Mutating a helical minibinder against an anti-sigma factor antagonist

The target was an anti-sigma factor antagonist from Phycisphaerae, or possibly one domain of it, with this sequence: MSELRTSTEMVPSARVEGDALVLSVRGEIDLHNSPELRTEVLDLLNKQSPKRLILNLGQVPYMDSSAIAVLVESLQKVRKSGGRVLLTDLQPRVKSLLEIARLGSIFVICKDEAEALTK

Its binding site was a largely nonpolar helical surface bordered by loops and charged side chains. The binder, a 91-residue miniprotein, started as: MTEEEFLKFLELWSEIMEDLIDFALSVLNIVEYEYNEAKKYGLSEERKEQFLIQLRAIRRFLDKYSEEIPETEEMKEIRKMLKKLLKELEQ

Predicted complex (target, then binder):
């Protein structure tokens, strides 16, 4: 396990465990602050090139379509190297949003990070 | 995020989705859901502008790729919903 420095309050922690990059995300994510999240996630993906991007959304009570777009762009980037994106600890509103968006099949939805790390 | 940046996200998102109609419906349903929730708590000018950016980018996407998207009854409903939301927000 290797802890990484992060640049934003929106990503309070990042670490590497094997081939996984594990990020915690915090706060309400909307059109105003999603570019900041995007920049940090893409920078970390560029440096680590993981097979699994694990996003713990346990501290994210709200997302809009701009936040979803960041998740989708992250998925596209990880898929270029044959990887996957796993989402964990979803709060009810974010879970509902992903169901409305019909995106449940393109992300791996896990209860928590421990489950995501077994996949 | 600007309208142009969001349009680029829509293009990336559409490449992952296998069906452009399913994509258009998914994106519009998200925006409609969040708009209706926001209205319950008072729609700030900042939030209104955010929805306008998203909806205008969706309109531009649909116009740009119109020849690739079959004009089904589902697609007609998507355009009708988009027009309605834009009209409400641009008032």
């Amino acid at each position: 396990m290797s802890e990484l420095r992060t640049s934003t309050e929106m990503v309070p922690s990042a670490r590497v465990e094997g081939d996984a990059l594990v990020l915690s995300v915090r706060g309400e994510i909307d059109l105003h602050n999603s570019p900041e999240l995007r920049t940090e996630v893409l920078d970390l993906l560029n440096k680590q090139s993981p097979k699994r991007l694990i996003l713990n959304l346990g501290q994210v009570p709200y997302m809009d379509s701009s936040a979803i777009a960041v998740l989708v762009e992250s998925l596209q980037k990880v898929r270029k190297s044959g990887g996957r994106v796993l989402l964990t600890d979803l709060q009810p509103r974010v879970k509902s949003l992903l169901e409305i968006a019909r995106l449940g099949s393109i992300f791996v939805i896990c209860k928590d990070e421990a489950e995501a790390l077994t996949k | 995020m600007t309208e142009e940046e969001f349009l680029k996200f829509l293009e990336l998102w559409s490449e992952i989705m296998e069906d452009l109609i399913d994509f258009a419906l998914s994106v519009l349903n998200i925006v409609e859901y969040e708009y209706n929730e926001a209205k319950k708590y008072g729609l700030s000018e900042e939030r209104k502008e955010q929805f306008l950016i998203q909806l205008r980018a969706i309109r531009r996407f649909l116009d740009k790729y119109s020849e690739e998207i079959p004009e089904t009854e589902e697609m007609k409903e998507i355009r009708k919903m988009l027009k309605k939301l834009l009209k409400e927000l641009e008032q």

All structures and binding outcomes described here were computed predictions, not measurements.

At the start, the binder's first helix laid F6, F9, W13 and I16 along the target helix spanning S65 to Q76. Its second helix met target R93, L97, I100, A101 and R102, while its third reached the target loops carrying L31 and Y62. Each step mutated the baseline, meaning the best design so far.

The first step was L25->I, in the binder's second helix, and predicted binding resembled that of the baseline. Both leucine and isoleucine only grazed target R102, so the change in branching had little to act on. L25 stayed.

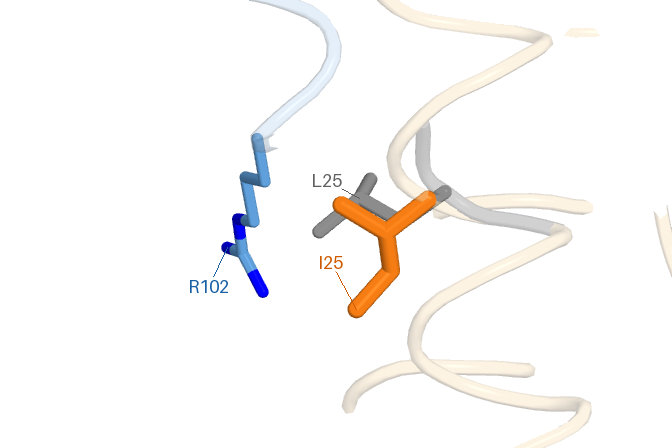
Binder L25->I beside target R102, with the old side chain gray, the new one orange and target residues blue. In every panel, a dashed line is a polar contact in that particular model; the discussion ignores those that don't recur across predictions.

When Q50->E was introduced into the third helix, modelled binding held steady. Glutamate has nearly the shape of glutamine and rested against target L31 in the same way. The added charge brought no apparent benefit, and Q50 was retained.

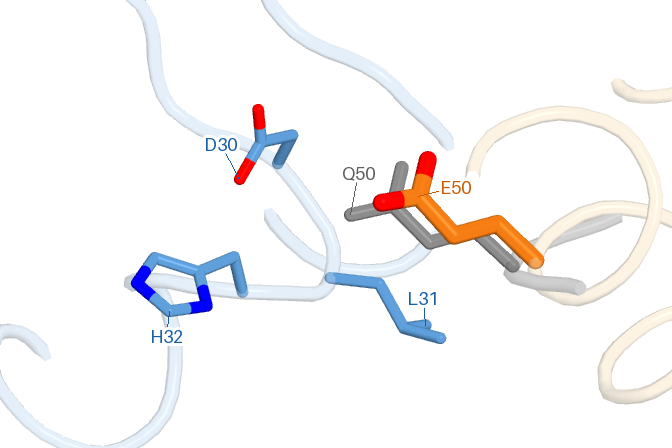
Q50->E near target D30, L31 and H32.

E34->N, in the second helix, was predicted to improve binding greatly. Glutamate had leaned on and hydrogen-bonded to target Y62 and formed a salt bridge with target R93. The shorter, neutral asparagine still lay against Y62, but hydrogen-bonded to R93 and to the backbone of target M63. An amide can donate hydrogen bonds as well as accept them, which may have suited this loop better.

Other contacts shifted too, and may have contributed. Binder W13 gained target A69, and binder Y33 gained target R93 and L97, while binder E15 and R47 lost their hydrogen bonds to target Q76 and Y62, respectively. This variant became the baseline.

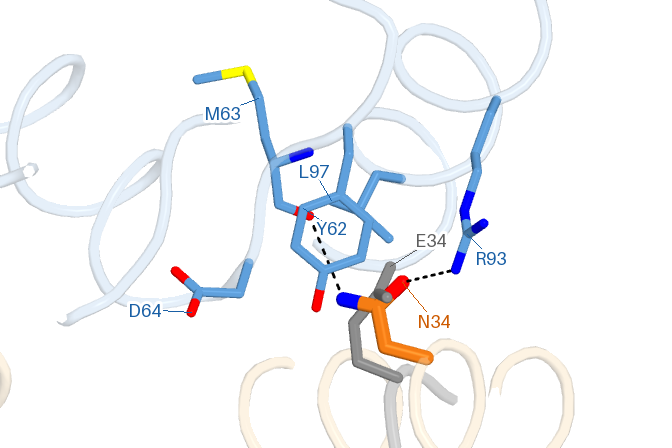
E34->N among target Y62, M63, D64, R93 and L97.

Computed binding by the K8->L variant matched that of the new baseline. Neither side chain at this first-helix position made lasting contact with the target, so the extra hydrophobic surface found no partner there. K8 remained.

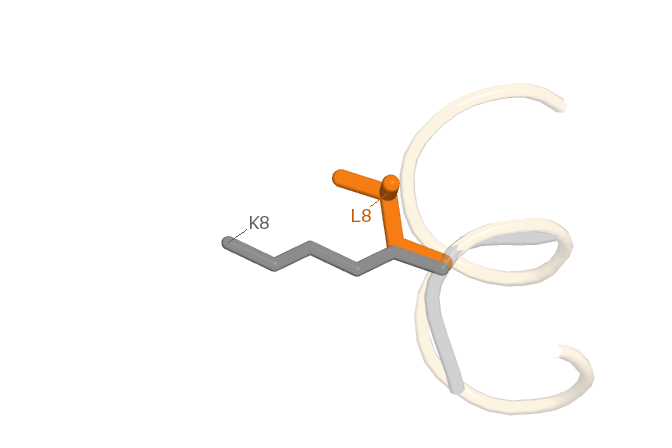
K8->L, with no target residue close enough to be drawn.

With F6->W in the first helix, predicted binding declined sharply. Tryptophan touched target L31, S65 and S66, just as phenylalanine had. Elsewhere, binder Q54 gained a hydrogen bond to target D64, but binder L12 lost its backbone hydrogen bond with target Q76, and binder D22 its salt bridge with target R102. The larger ring may have nudged the binder out of position. The mutation was dropped.

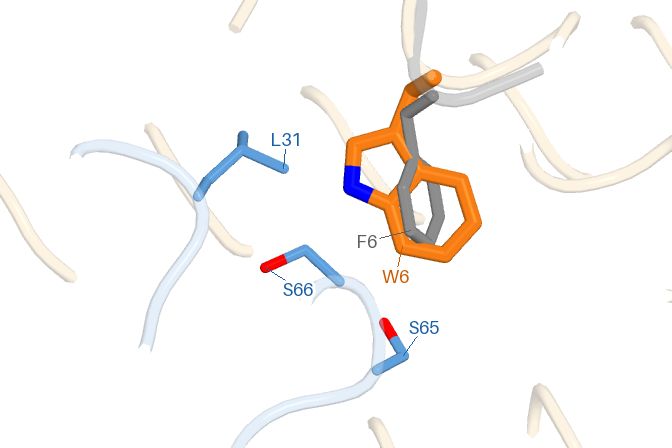
F6->W against target L31, S65 and S66.

I30->M, in the second helix, appeared to leave modelled binding unchanged. Isoleucine sat against target S65, L97 and A101, and methionine kept these while also reaching target I68. The salt bridge from binder D22 disappeared. This mostly nonpolar patch seemed to accept either hydrophobic residue, and I30 was kept.

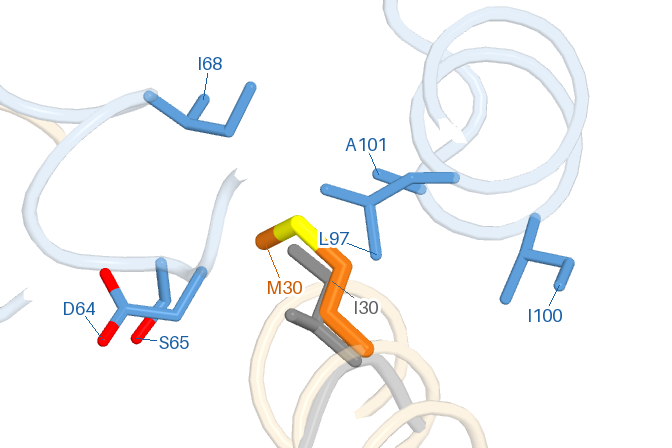
I30->M among target S65, I68, L97 and A101.

Predicted binding by the M1->P variant fell far behind the baseline. At the binder's N terminus, methionine had made a backbone-to-backbone hydrogen bond with target L31 and nestled against target L31, P35 and S66. Proline kept only the packing against L31, and binder Q50 lost a hydrogen bond to target D30. Its short, constrained ring probably could supply neither methionine's reach nor its backbone geometry. M1 stayed.

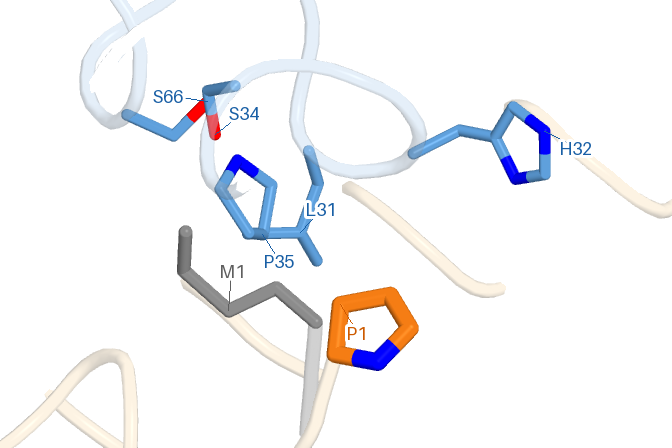
M1->P near target L31, P35 and S66.

When Y33->T was made in the second helix, computed binding stayed about level. Threonine gave up tyrosine's contact with target R93 but still touched target L97 and I100, suggesting that a small side chain covered this nonpolar spot adequately. The baseline kept Y33.

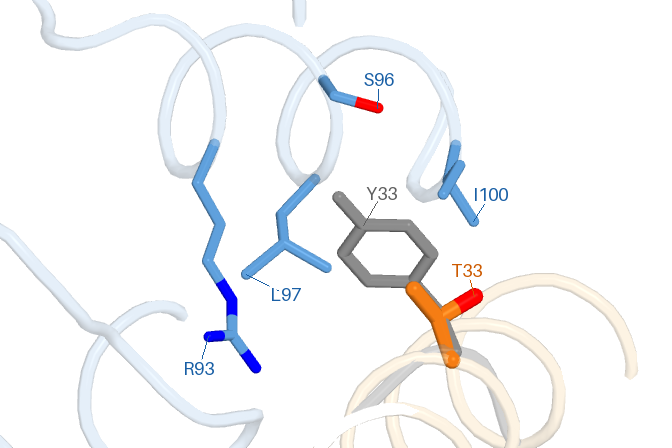
Y33->T beside target R93, L97 and I100.

W13->F, in the first helix, was predicted to impair binding. Tryptophan had spread across target S65, I68, A69, V72 and L103, whereas phenylalanine reached only A69. The polar links from binder L12 and D22 also went. New contacts from binder Y33 to target S96 and from binder E46 to target H32 apparently did not make up for the smaller ring. W13 was retained.

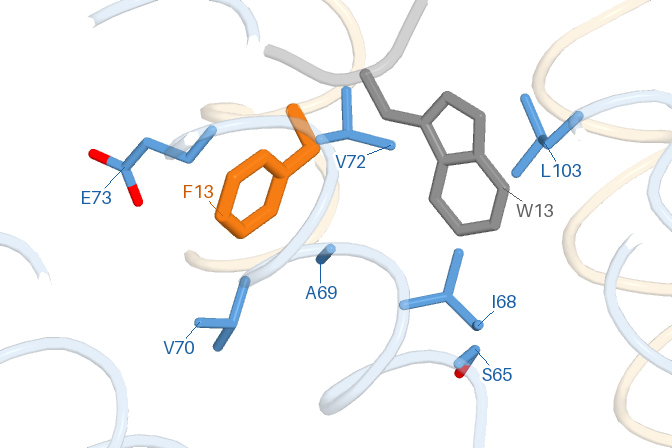
W13->F over target S65, I68, A69, V72 and L103.

Modelled binding by the R47->M variant trailed that of the baseline. From the third helix, arginine had formed salt bridges with target E28 and D30 and lain against target Y62. Uncharged methionine held no stable contact, so the loss of charge pairing was a likely cause. It was not adopted.

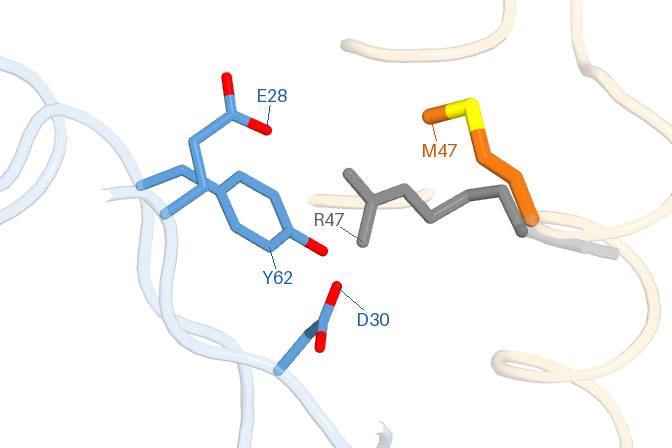
R47->M near target E28, D30 and Y62.

When I30->R was introduced, predicted binding dropped steeply. The variant could not be placed reliably on the target, so its contacts were unknown. Since methionine had been tolerated here, a plausible reason was the cost of burying a long, charged side chain against target L97 and A101. I30 again stayed.

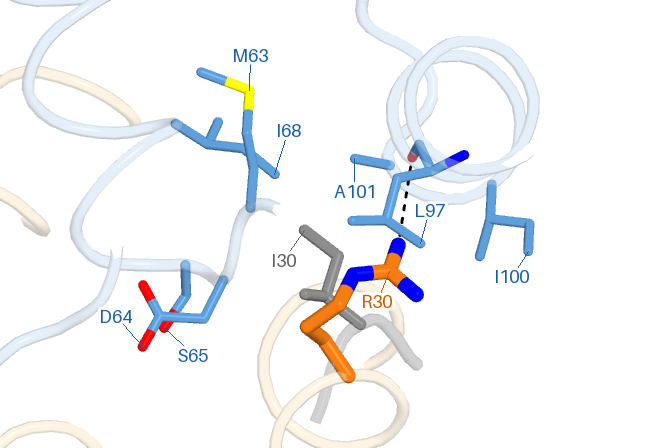
I30->R with target S65, I68, L97 and A101.

I53->L, in the third helix, had no evident effect on computed binding. Both isomers rested on target L31, which seemed indifferent to where the side chain branched. The baseline was unchanged.

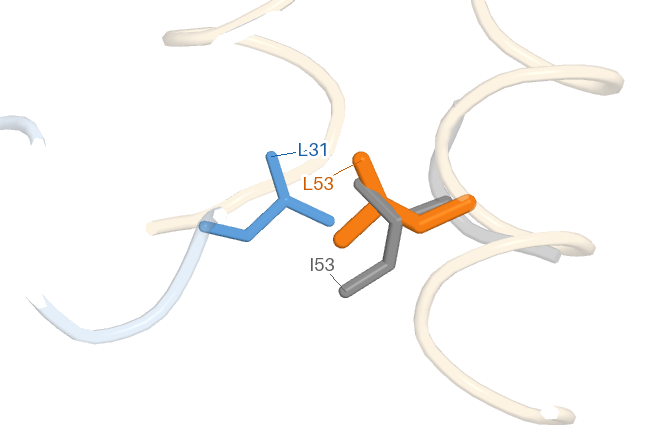
I53->L beside target L31.

The R47->I variant was predicted to bind less well than the baseline. Isoleucine kept none of arginine's contacts with target E28, D30 and Y62. Binder F6 also slipped off target L31, and binder Q50 lost its hydrogen bond to target D30. As with methionine, a nonpolar residue seemed a poor match for this acidic loop, and R47 remained.

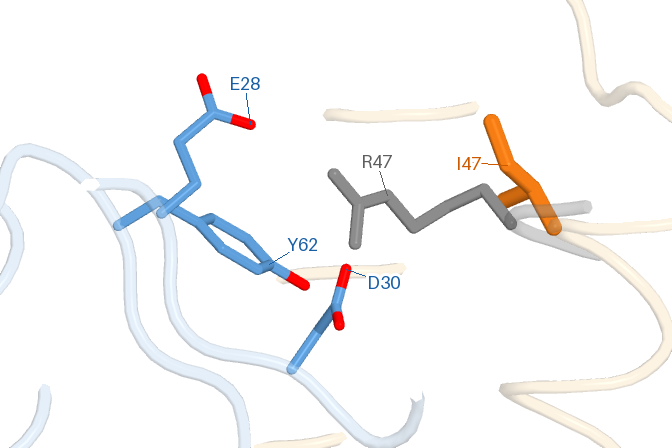
R47->I near target E28, D30 and Y62.

With F9->H in the first helix, modelled binding improved. Phenylalanine had touched target R38 and A69, and histidine touched only R38, so the contacts did not explain the gain. A smaller, more polar ring may simply have been more comfortable beside a charged residue. H9 joined N34 in the baseline.

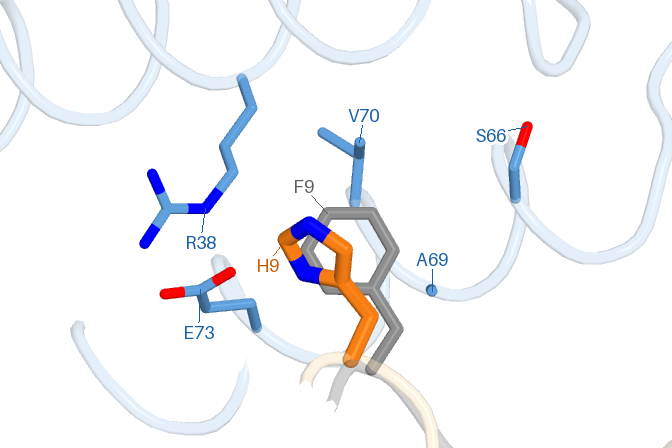
F9->H near target R38, A69 and E73.

L12->I, also in the first helix, made little difference to predicted binding. Leucine's backbone hydrogen bond with target Q76 gave way to isoleucine packing against target E73, and the salt bridge from binder D22 was lost. These changes may have balanced out or mattered little. L12 was kept.

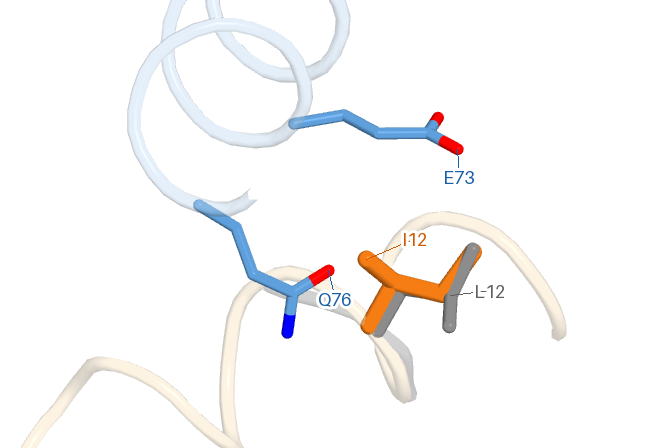
L12->I beside target E73 and Q76.

Computed binding by the F6->K variant fell far short of the baseline. No dependable bound arrangement emerged for it. Phenylalanine had covered target L31, S65 and S66, where a flexible, charged lysine was probably a poor substitute. Together with the tryptophan result, this suggested a spot selective for both size and nonpolar character. F6 stayed.

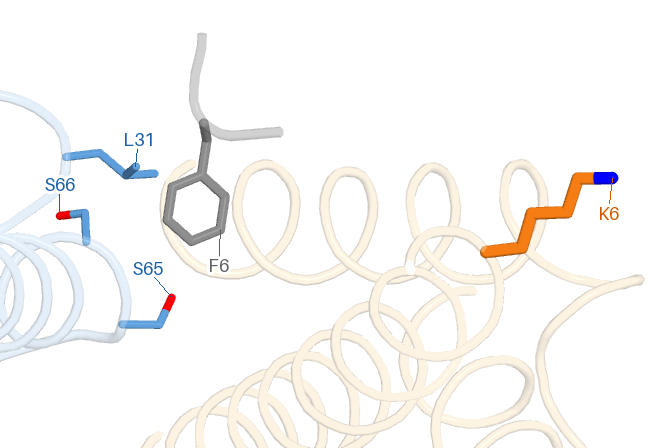
F6->K laid onto the earlier design's pose, beside target L31, S65 and S66.

When I16->V shortened a side chain in the first helix, predicted binding held steady. Valine still reached target V72 and Q76, although the salt bridge from binder D22 went missing. The extra carbon seemed dispensable, but with nothing gained, I16 remained.

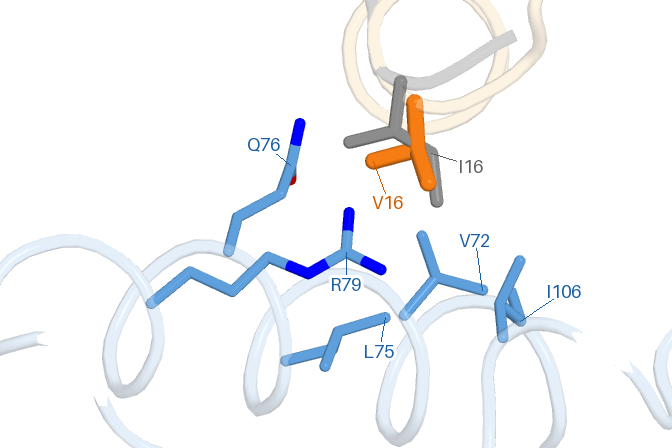
I16->V near target V72, L75 and Q76.

L25->R appeared to have no real effect on modelled binding. Leucine had only brushed target R102, and arginine found no lasting partner. Binder N29 gained a hydrogen bond to the backbone of target I100, while binder D22 lost its salt bridge. The mutation was not carried forward.

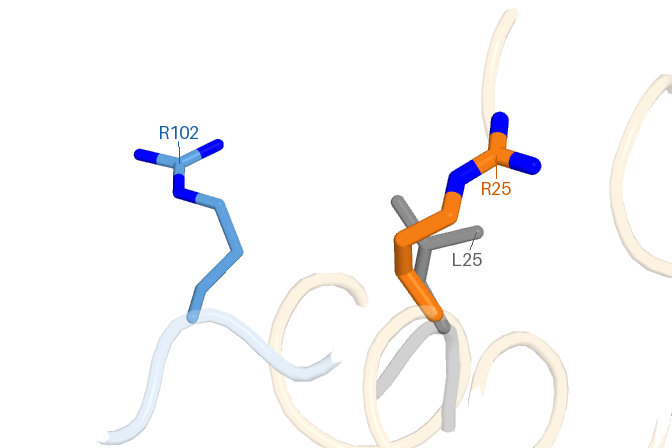
L25->R beside target R102.

Predicted binding by the E37->Q variant was similar to that of the baseline. Both residues lay against target R93 from the second helix, suggesting that this contact did not rely on a negative charge. E37 was retained.

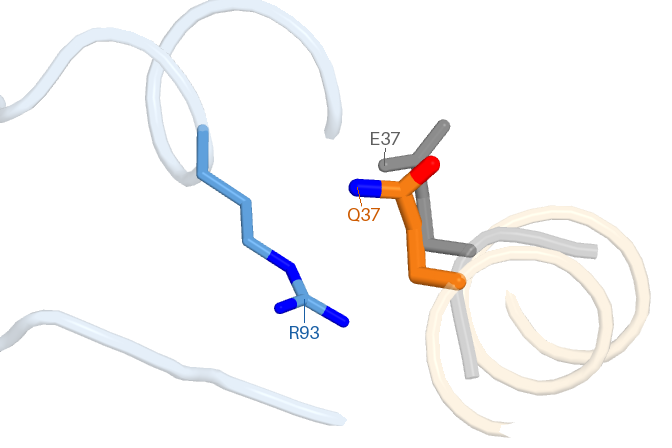
E37->Q beside target R93.

The best design overall was E34->N/F9->H, which had a confidently modelled interface and was predicted to bind far better than the start. Its sequence was: MTEEEFLKHLELWSEIMEDLIDFALSVLNIVEYNYNEAKKYGLSEERKEQFLIQLRAIRRFLDKYSEEIPETEEMKEIRKMLKKLLKELEQ

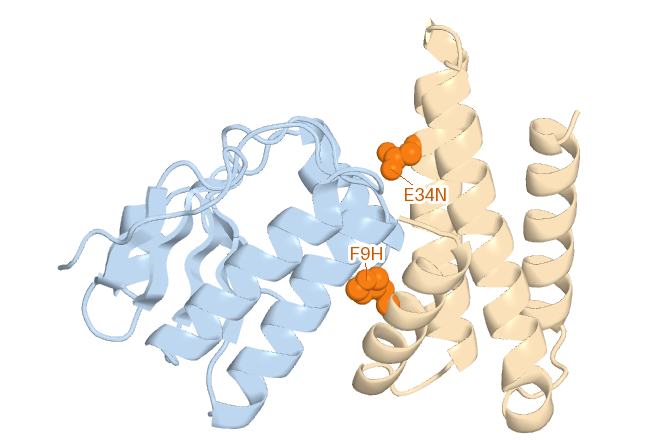
The final complex, with the target pale blue, the binder pale orange and the side chains from E34->N/F9->H as orange spheres.

For this target, the predictions favored a closely fitted hydrophobic core. On the binder, that meant phenylalanine at position 6, tryptophan at 13, and isoleucine or methionine at 30, with M1 lying along the target's L31 loop. Around the core they favored specific polar residues: arginine at 47 facing target E28 and D30, histidine at 9 beside target R38, and asparagine at 34. In the final design that asparagine kept its contacts with target Y62 and the M63 backbone, though not its hydrogen bond to target R93.

Binder positions 8, 12, 16, 25, 33, 37, 50 and 53 tolerated the substitutions tried, and the salt bridge from binder D22 to target R102 was repeatedly lost without a net predicted cost. The changes to avoid, by these predictions, were a positive charge at 6 or 30, a larger ring at 6, a smaller ring at 13, proline at 1, and a nonpolar replacement for the arginine at 47.